The target is a single-stranded DNA-binding protein from Neoptera, a large group of winged insects, and the sequence shown may be only one domain of it. Proteins of this family coat and protect exposed single strands of DNA.

Target sequence: MKVSFLFIGLNHVTLLGRVGGDPQKRGSEDHPVVLFTLATHTNHKYSSGEFIQKTDWHKICVFKPKLRDCVYNYLKKGQRILVNGRISYNEFKDAEERNILTTTIIADNIIFFQ

The site centers on one helix, which supplies P65, K66, L67, R68, D69, C70, N73 and Y74. Strand residues K25, Q79, D108, N109, I110 and F112 border it, as does K64 from a loop. The surface is mixed: lysines and an arginine give it positive charge, while L67, C70, Y74 and F112 offer nonpolar or aromatic patches.

The binder is an antibody Fv, a heavy and a light variable domain, each numbered sequentially along its own chain.

Starting heavy and light sequences: VH: EVQLVESGGGLVQPGGSLRLSCAASEFTIKKFAMSWVRQAPGKGLEWVSVISKSGSTNYADSVKGRFTISRDNSKNTLYLQMNSLRAEDTGVYYCARGLSSLFEYWGQGTLVTVSS VL: DIQMTQSPSSLSASVGDRVTITCQASQDVSDDLNWYQQKPGKAPKLLIFDVSIMFTGVPSRFSASGSGTDFTFTISSLQPEDIATYYCHQDYNLPWTFGQGTRLEIK

The predicted pose of the binder on its target:
Amino acid sequence: MKVSFLFIGLNHVTLLGRVGGDPQKRGSEDHPVVLFTLATHTNHKYSSGEFIQKTDWHKICVFKPKLRDCVYNYLKKGQRILVNGRISYNEFKDAEERNILTTTIIADNIIFFQ
Amino acid sequence: EVQLVESGGGLVQPGGSLRLSCAASEFTIKKFAMSWVRQAPGKGLEWVSVISKSGSTNYADSVKGRFTISRDNSKNTLYLQMNSLRAEDTGVYYCARGLSSLFEYWGQGTLVTVSS
Amino acid sequence: DIQMTQSPSSLSASVGDRVTITCQASQDVSDDLNWYQQKPGKAPKLLIFDVSIMFTGVPSRFSASGSGTDFTFTISSLQPEDIATYYCHQDYNLPWTFGQGTRLEIK
Repeated sequence: MKVSFLFIGLNHVTLLGRVGGDPQKRGSEDHPVVLFTLATHTNHKYSSGEFIQKTDWHKICVFKPKLRDCVYNYLKKGQRILVNGRISYNEFKDAEERNILTTTIIADNIIFFQ
Repeated sequence: EVQLVESGGGLVQPGGSLRLSCAASEFTIKKFAMSWVRQAPGKGLEWVSVISKSGSTNYADSVKGRFTISRDNSKNTLYLQMNSLRAEDTGVYYCARGLSSLFEYWGQGTLVTVSS
Repeated sequence: DIQMTQSPSSLSASVGDRVTITCQASQDVSDDLNWYQQKPGKAPKLLIFDVSIMFTGVPSRFSASGSGTDFTFTISSLQPEDIATYYCHQDYNLPWTFGQGTRLEIK
């Protein structure tokens, strides 16, 4: 096979937040993944003086074997963590043949806080 | 909380045998890879053997054919059967729980002395 | 077998100092490089895995970096409780091997 050089972009996401629920193991024995949600908060104050807090729920996927197993065994709901990773988009069809777009963050590193 | 307690170490003559035990609590050993790691007096760490979740085993070359790793899931206990012991097998033997190949928890070790 | 060589073999430093330990693999170990701490008379503890990922409960003054064959472990501000021997460990290929250790003492 002939290998060609492609320009590789930068895909980097950093999220600091709190874990929404205990991690779940998914996928097959050959292709395991661990999933959890991470909450981040944004505050906005309008010129009117109105104050709004928004919470975003990020879906985090962990594929790296040692990090995946560490997350599954040690990460708990409510824990504050920093996730470094990359954003990924996937489509699949549901039972009604509708295309569902999902957005996930694939974790490369996690920093555990208290 | 997670605890690993080794036992069965002692003084033994060259050519002798010992069976080490590692009792685990607060987790199920079947769900983890389990290893033995040893440390000769005043020396560094040496991996000895591993048993995977599926029961596959691997050994360091220095112990192949002489040592056998096993587990009893009903007793939640890891074993190391050591035969044809040599002076260079002297050291502290640690039981370790693995995230696969990574040693995340260690027992406090049991001393094996092989001496005439 | 993959040989792991640490430098230095021992060092003394004062509380508050920045401490750096290096580890060199005899061949490429990808990101399968880990660091353990062994305090005197105690079993080892996992500190860092996959080059730079901190295990749970590990103080933030510990960090590590590197790739391939050359790896570095750092304590940003040495504390009295950091007296220990530090080991690098590769789990890329069997047999899994450790460096010879670096003994760290407080001056």

In the starting model, three light-chain acids, D32, D50 and D91, form salt bridges with target K66. Light F49 lies against K66, L67 and C70. Light I53, F55 and T56 cover L67, N109, C70, Y74 and F112. From the heavy chain, the CDR-H3 loop brings R97 and E104 to hydrogen-bond with Y74, L99 to D69 and C70, L102 to K66, and Y105 to Y74.

Structures and binding outcomes alike are computed: each judgment rests on how well a predicted interface scores, not on a measurement.

## Heavy F32Y with light F49I

This variant pairs heavy F32Y, in CDR-H1, with light F49I, a framework position, and together the edits are expected to reduce affinity. In the parent, F32 only grazes target N73, whereas F49 rests on K66, L67 and C70. Neither new side chain is placed with confidence. Loss of the broad aromatic surface of F49 may contribute, but the two edits are not separated here. The parent is kept.

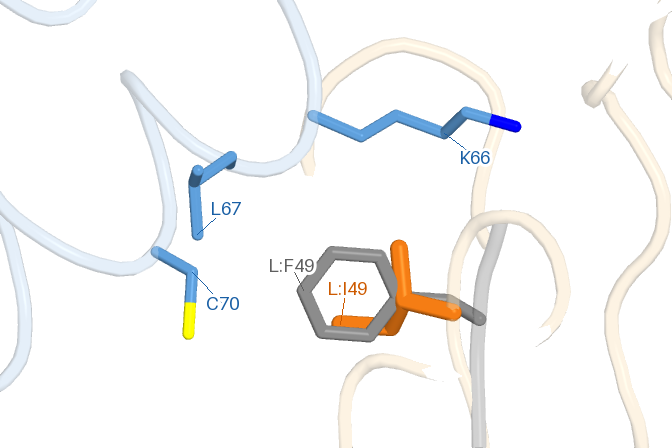
Light F49I, old side chain gray and new one orange, with target K66, L67 and C70 in blue. Here and below, any dashes link polar atoms that lie close in one sampled model; the text goes by what most predictions agree on, which may be fewer bonds.

## Light S52Q

The edit S52Q, in CDR-L2 of the light chain, is predicted to leave affinity about unchanged. Serine makes only slight contact with target N109, and the longer, still uncharged glutamine does no more. With so little contact before or after, a neutral result is unsurprising. The parent stays as it was.

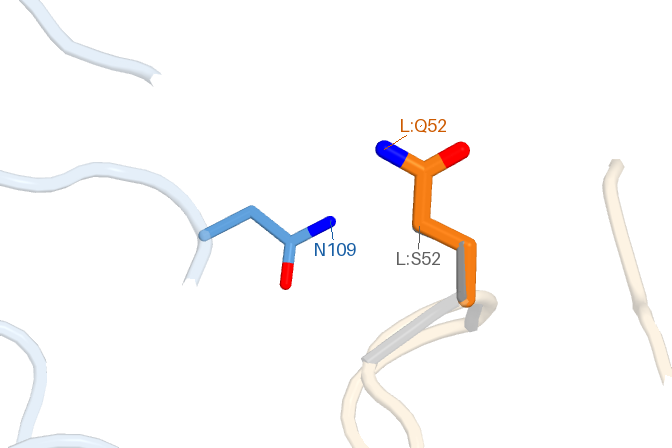
Light S52Q beside target N109.

## Heavy L102Q with light D50Q

Heavy L102Q, in CDR-H3, and light D50Q, in CDR-L2, are made together, and the predicted effect is strongly negative. Both parent residues meet target K66: L102 through nonpolar contact, D50 through contact and a salt bridge. Neither glutamine settles into a reliable position. Glutamine has no charge to pair with the lysine, which may explain part of the loss, though the variant cannot say how much belongs to each edit. Neither is carried forward.

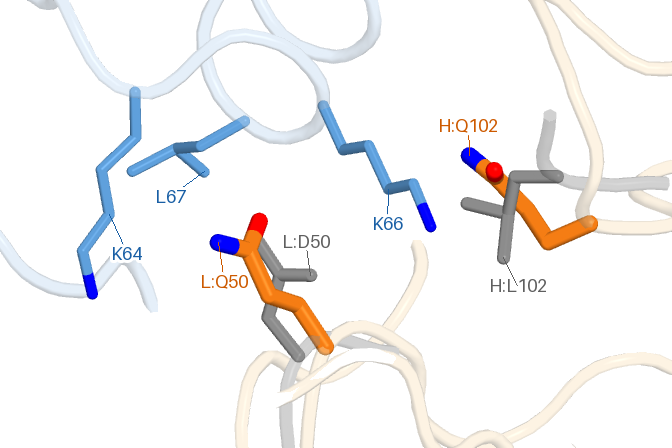
Heavy L102Q and light D50Q near target K64, K66 and L67.

## Heavy S101T

In CDR-H3, the heavy-chain edit S101T is expected to enhance affinity, so T101 enters the parent. The residue itself touches target K66 only lightly, both before and after. Changes appear nearby instead: heavy S100 now rests against K66, while heavy R97 loses its hydrogen bond to Y74. One contact is gained and another lost, so the contacts do not clearly account for the gain.

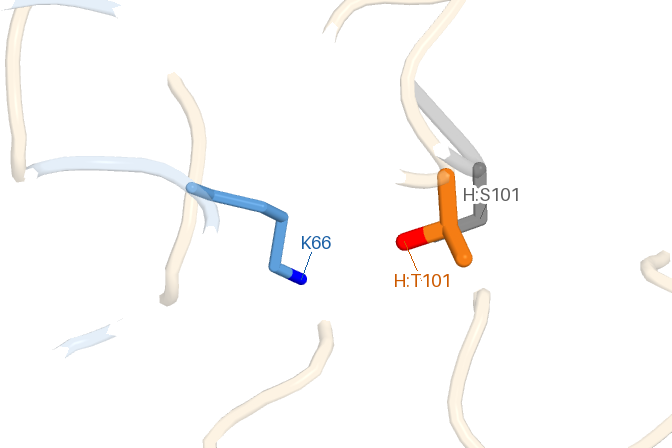
Heavy S101T beside target K66.

## Light D32M

Replacing an acid in CDR-L1, light D32M is expected to reduce affinity by a wide margin. D32 forms a salt bridge with target K66; methionine leaves only a faint contact there. The likely reason is charge, since a nonpolar side chain cannot pair with the lysine as aspartate does. Heavy R97 regains its hydrogen bond to Y74, but heavy S100 loses its contact with K66. D32 remains in the parent.

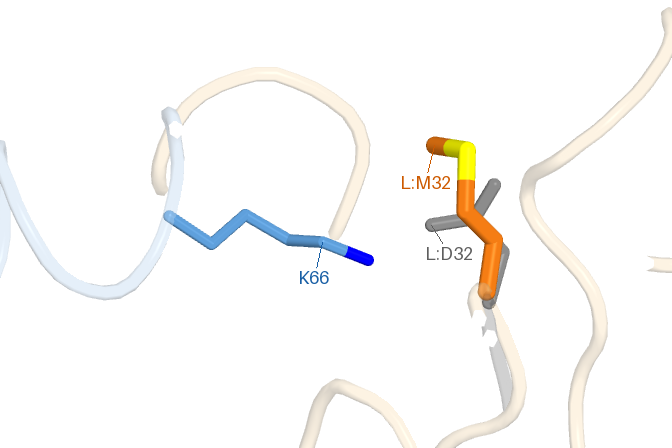
Light D32M beside target K66.

## Light F49H

Light F49H returns to the framework position facing the helix, this time as a lone edit, and its predicted effect is strongly negative. The parent phenylalanine covers target K66, L67 and C70, but the histidine has no dependable placement. Histidine is also aromatic, so a ring alone appears not to be enough; its greater polarity probably suits this partly nonpolar patch less well. F49 is retained.

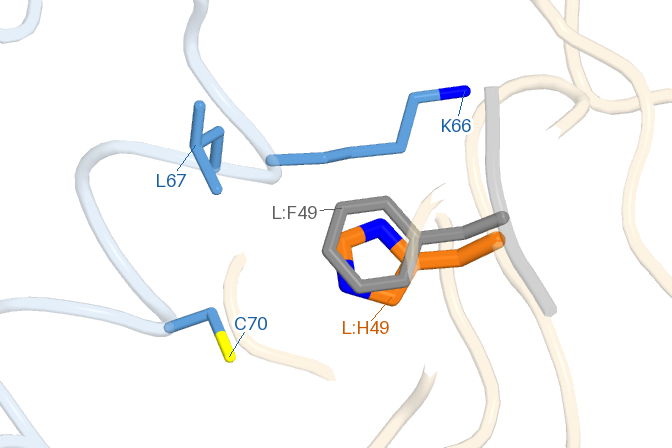
Light F49H, with the variant laid onto the earlier design's pose, near target K66, L67 and C70.

## Heavy L99M

The heavy-chain edit L99M, in CDR-H3, is predicted to weaken binding greatly. Leucine touches target D69 and C70; methionine keeps D69 but loses C70. Elsewhere, heavy S100 leaves K66 and light I53 leaves N109, although heavy R97 regains its hydrogen bond to Y74 and heavy Y105 its contact with the same residue. Both side chains are nonpolar and similar in size, so hydrophobicity alone does not explain the result; leucine's shape may matter. The parent keeps L99.

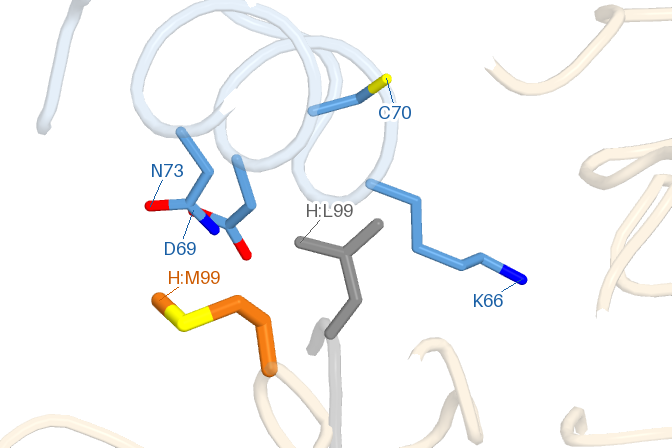
Heavy L99M near target K66, D69, C70 and N73.

## Heavy S100N with heavy Y105W

Two CDR-H3 edits, S100N and Y105W, come together in the heavy chain, and their joint predicted effect is positive. Both become part of the parent. Where S100 meets only target K66, N100 reaches P65 and K66 and hydrogen-bonds to D69. Y105 has just a marginal contact with Y74, and W105 has no steady one. Heavy L99 also gains contact with N73. The larger, polar asparagine offers a plausible reason for the gain, but this variant does not isolate it from the tryptophan.

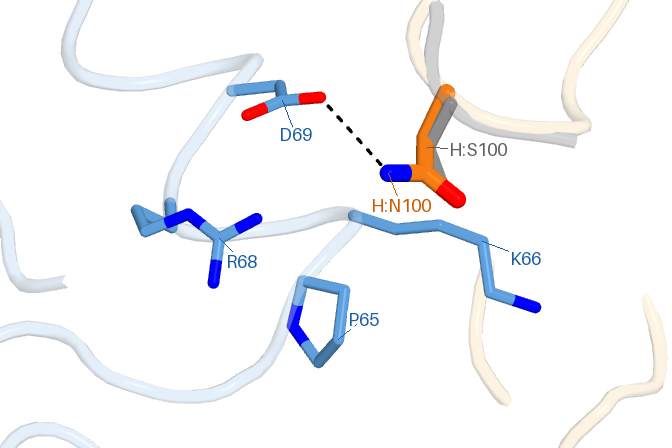
Heavy S100N near target P65, K66, R68 and D69.

## Light I53H

At light position 53, in CDR-L2, the edit I53H is expected to reduce affinity substantially. This happens even though histidine still touches target L67 and N109 and adds hydrogen bonds to N109 and to the backbone of D108. Meanwhile, heavy L99 loses N73 and heavy E104 loses its packing against Y74. A polar ring may be a poorer partner for L67 than nonpolar isoleucine, but the contacts leave the size of the drop largely unexplained. I53 stays.

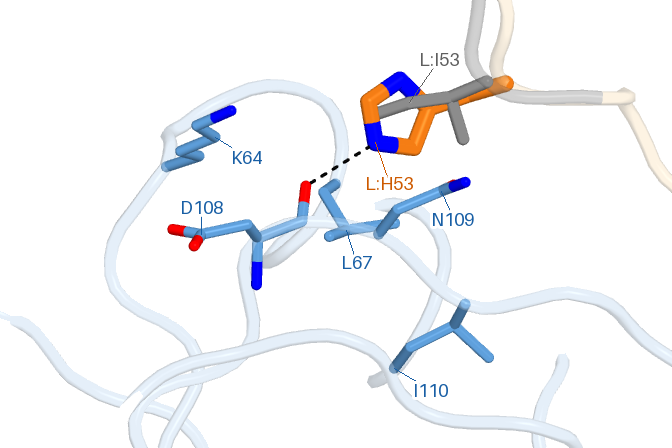
Light I53H near target K64, L67, D108, N109 and I110.

## Light F49V

A smaller nonpolar side chain is placed at the light framework position by F49V, and the predicted effect is strongly negative. Phenylalanine meets target K66, L67 and C70, while valine meets K66 alone. Valine is nonpolar but much smaller, so lost coverage is a reasonable explanation. Around it, light I53 picks up F112 as light T56 lets it go. The parent again retains F49.

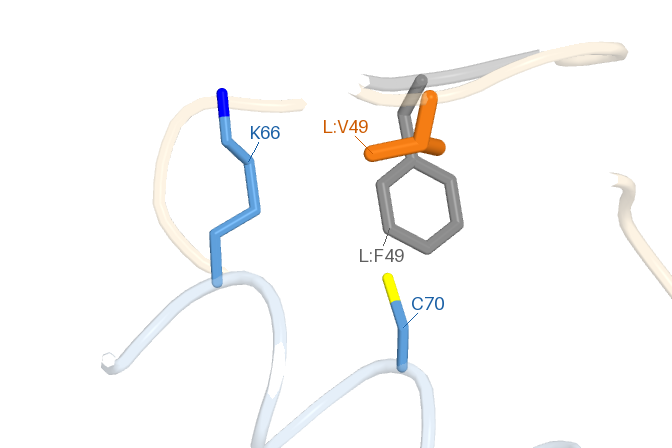
Light F49V near target K66 and C70, with the old binder laid onto the new pose.

## Heavy E104D

Heavy E104D exchanges one acid for a shorter one in CDR-H3 and is expected to enhance affinity; D104 joins the parent. Both residues hydrogen-bond to target Y74 and pack against it, so the direct contacts are of the same kind. The one listed gain is nearby, where heavy N100 now packs on D69. The shorter side chain may fit better, but the contacts give only modest support for that.

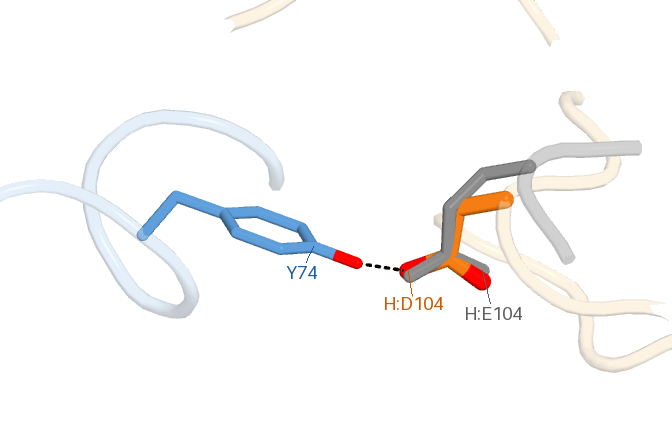
Heavy E104D beside target Y74.

## Heavy L99S

With L99S in the heavy chain, a small polar residue takes the leucine's place in CDR-H3, and affinity is expected to fall sharply. In the current parent, L99 covers target D69, C70, N73 and Y74. Serine keeps only N73, through a hydrogen bond. That bond seems unable to replace the nonpolar surface that is lost. L99 is kept.

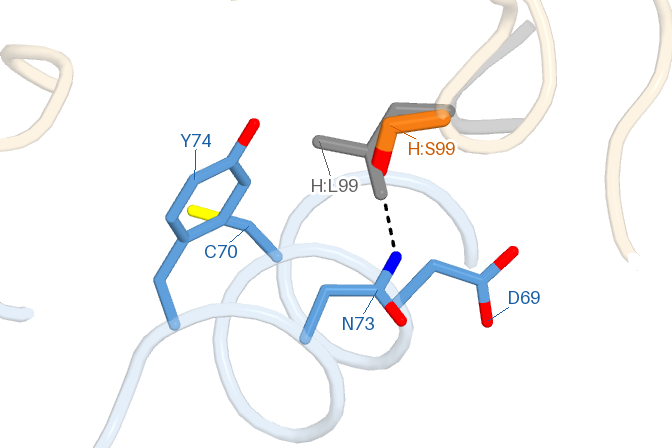
Heavy L99S near target D69, C70, N73 and Y74.

## Light S52K

Light S52K brings a long, positively charged side chain to the CDR-L2 position tested earlier with glutamine, and the predicted effect is again about neutral. Serine's slight contact with target N109 disappears, and lysine finds no steady partner. Heavy D104 also loses its packing on Y74, yet the overall prediction barely moves. The position seems to lie at the margin of the interface. S52 remains.

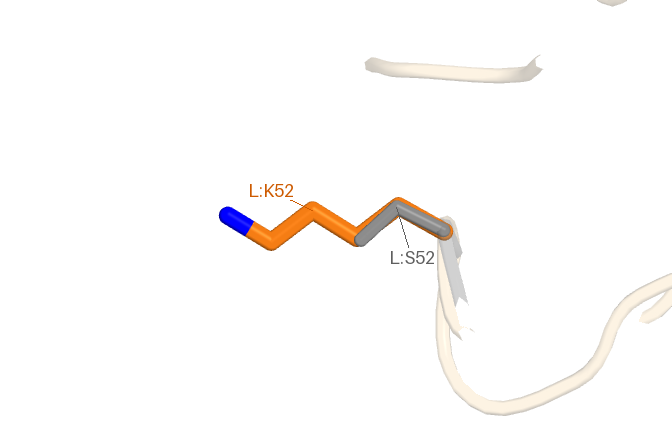
Light S52K, with no target residue close enough to be drawn.

## Heavy R97H

The edit R97H, at the start of CDR-H3 in the heavy chain, is expected to reduce affinity. Arginine hydrogen-bonds to target Y74, whereas histidine makes no steady contact with the target. Heavy F32 also loses its packing on N73. Histidine is shorter, so reduced reach is a plausible cause. R97 stays in the parent.

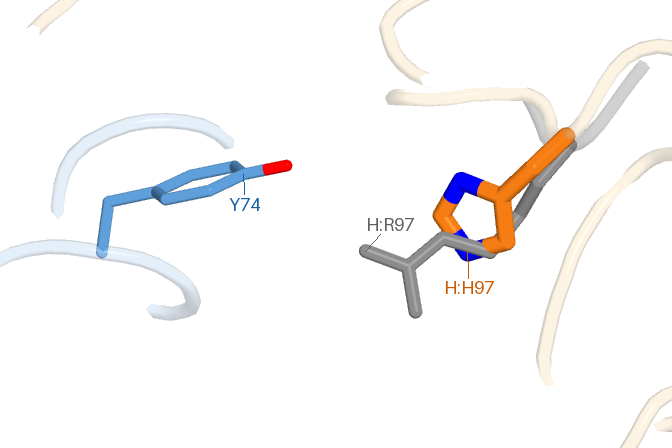
Heavy R97H beside target Y74.

## Heavy N100G

Heavy N100G strips the side chain from a CDR-H3 residue, and the predicted effect is negative. N100 packs on target P65, K66 and D69 and hydrogen-bonds to D69 through its backbone as well as its side chain. Glycine retains only a trace of contact with D69. Having no side chain to offer, it cannot supply the asparagine's packing or polar group. The parent keeps N100.

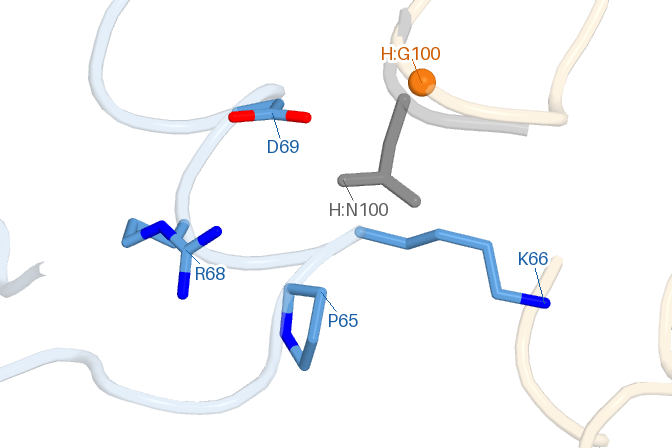
Heavy N100G near target P65, K66, R68 and D69.

## Heavy L99F

An aromatic ring replaces leucine in the heavy-chain edit L99F, which is predicted to weaken binding greatly. Phenylalanine still meets target D69 and C70 but loses N73 and Y74, and heavy N100 no longer packs on D69. Since the new residue is nonpolar too, its larger, flat ring may simply fit this spot poorly. The parent is unchanged.

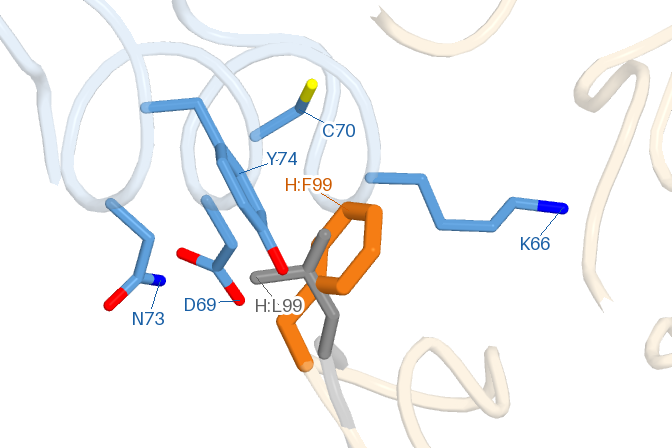
Heavy L99F near target K66, D69, C70, N73 and Y74.

## The final design

The best design carries four heavy-chain edits, S100N, S101T, E104D and Y105W, on an unchanged light chain. Its affinity is predicted to be far better than that of the starting antibody.

Final heavy and light sequences: VH: EVQLVESGGGLVQPGGSLRLSCAASEFTIKKFAMSWVRQAPGKGLEWVSVISKSGSTNYADSVKGRFTISRDNSKNTLYLQMNSLRAEDTGVYYCARGLNTLFDWWGQGTLVTVSS VL: DIQMTQSPSSLSASVGDRVTITCQASQDVSDDLNWYQQKPGKAPKLLIFDVSIMFTGVPSRFSASGSGTDFTFTISSLQPEDIATYYCHQDYNLPWTFGQGTRLEIK

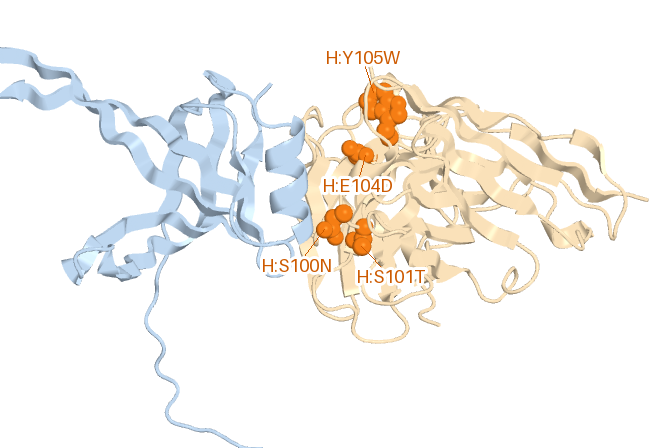
The whole final complex, target pale blue and binder pale orange, with the side chains that differ from the start as orange spheres.

## What this target wants from a binder

The predictions favor a binder that surrounds target K66 with acids and covers the neighboring helix with well-fitted nonpolar side chains. Light D32 is the clearest charge lesson, since losing its salt bridge is costly in the model. D50 and D91 make the same pairing, but D50 was changed only alongside heavy L102, and D91 was never changed.

Light 49 favors phenylalanine: histidine and valine both fare much worse alone, and isoleucine fares worse in a paired variant. A large, nonpolar aromatic group fits all three results. Heavy 99 favors leucine over methionine, serine and phenylalanine, so neither a polar group nor just any nonpolar one will do. Light 53 favors isoleucine over histidine, even when histidine adds hydrogen bonds.

Polar contacts matter at the edges of the helix. Heavy 97 favors arginine, which reaches Y74, over histidine. Heavy 100 favors asparagine over glycine beside D69; its advantage over serine was seen only together with Y105W, whose own effect remains unknown. At heavy 104, a short acid facing Y74 is preferred to a longer one. Threonine is preferred to serine at heavy 101, for reasons the contacts leave unclear.

Light 52 tolerates serine, glutamine or lysine, so it offers little leverage. One untested concern is heavy K53, which sits near target K25 with the same charge. Above all, the predictions advise against removing the acid at light 32, shrinking or polarizing light 49, and replacing the leucine at heavy 99.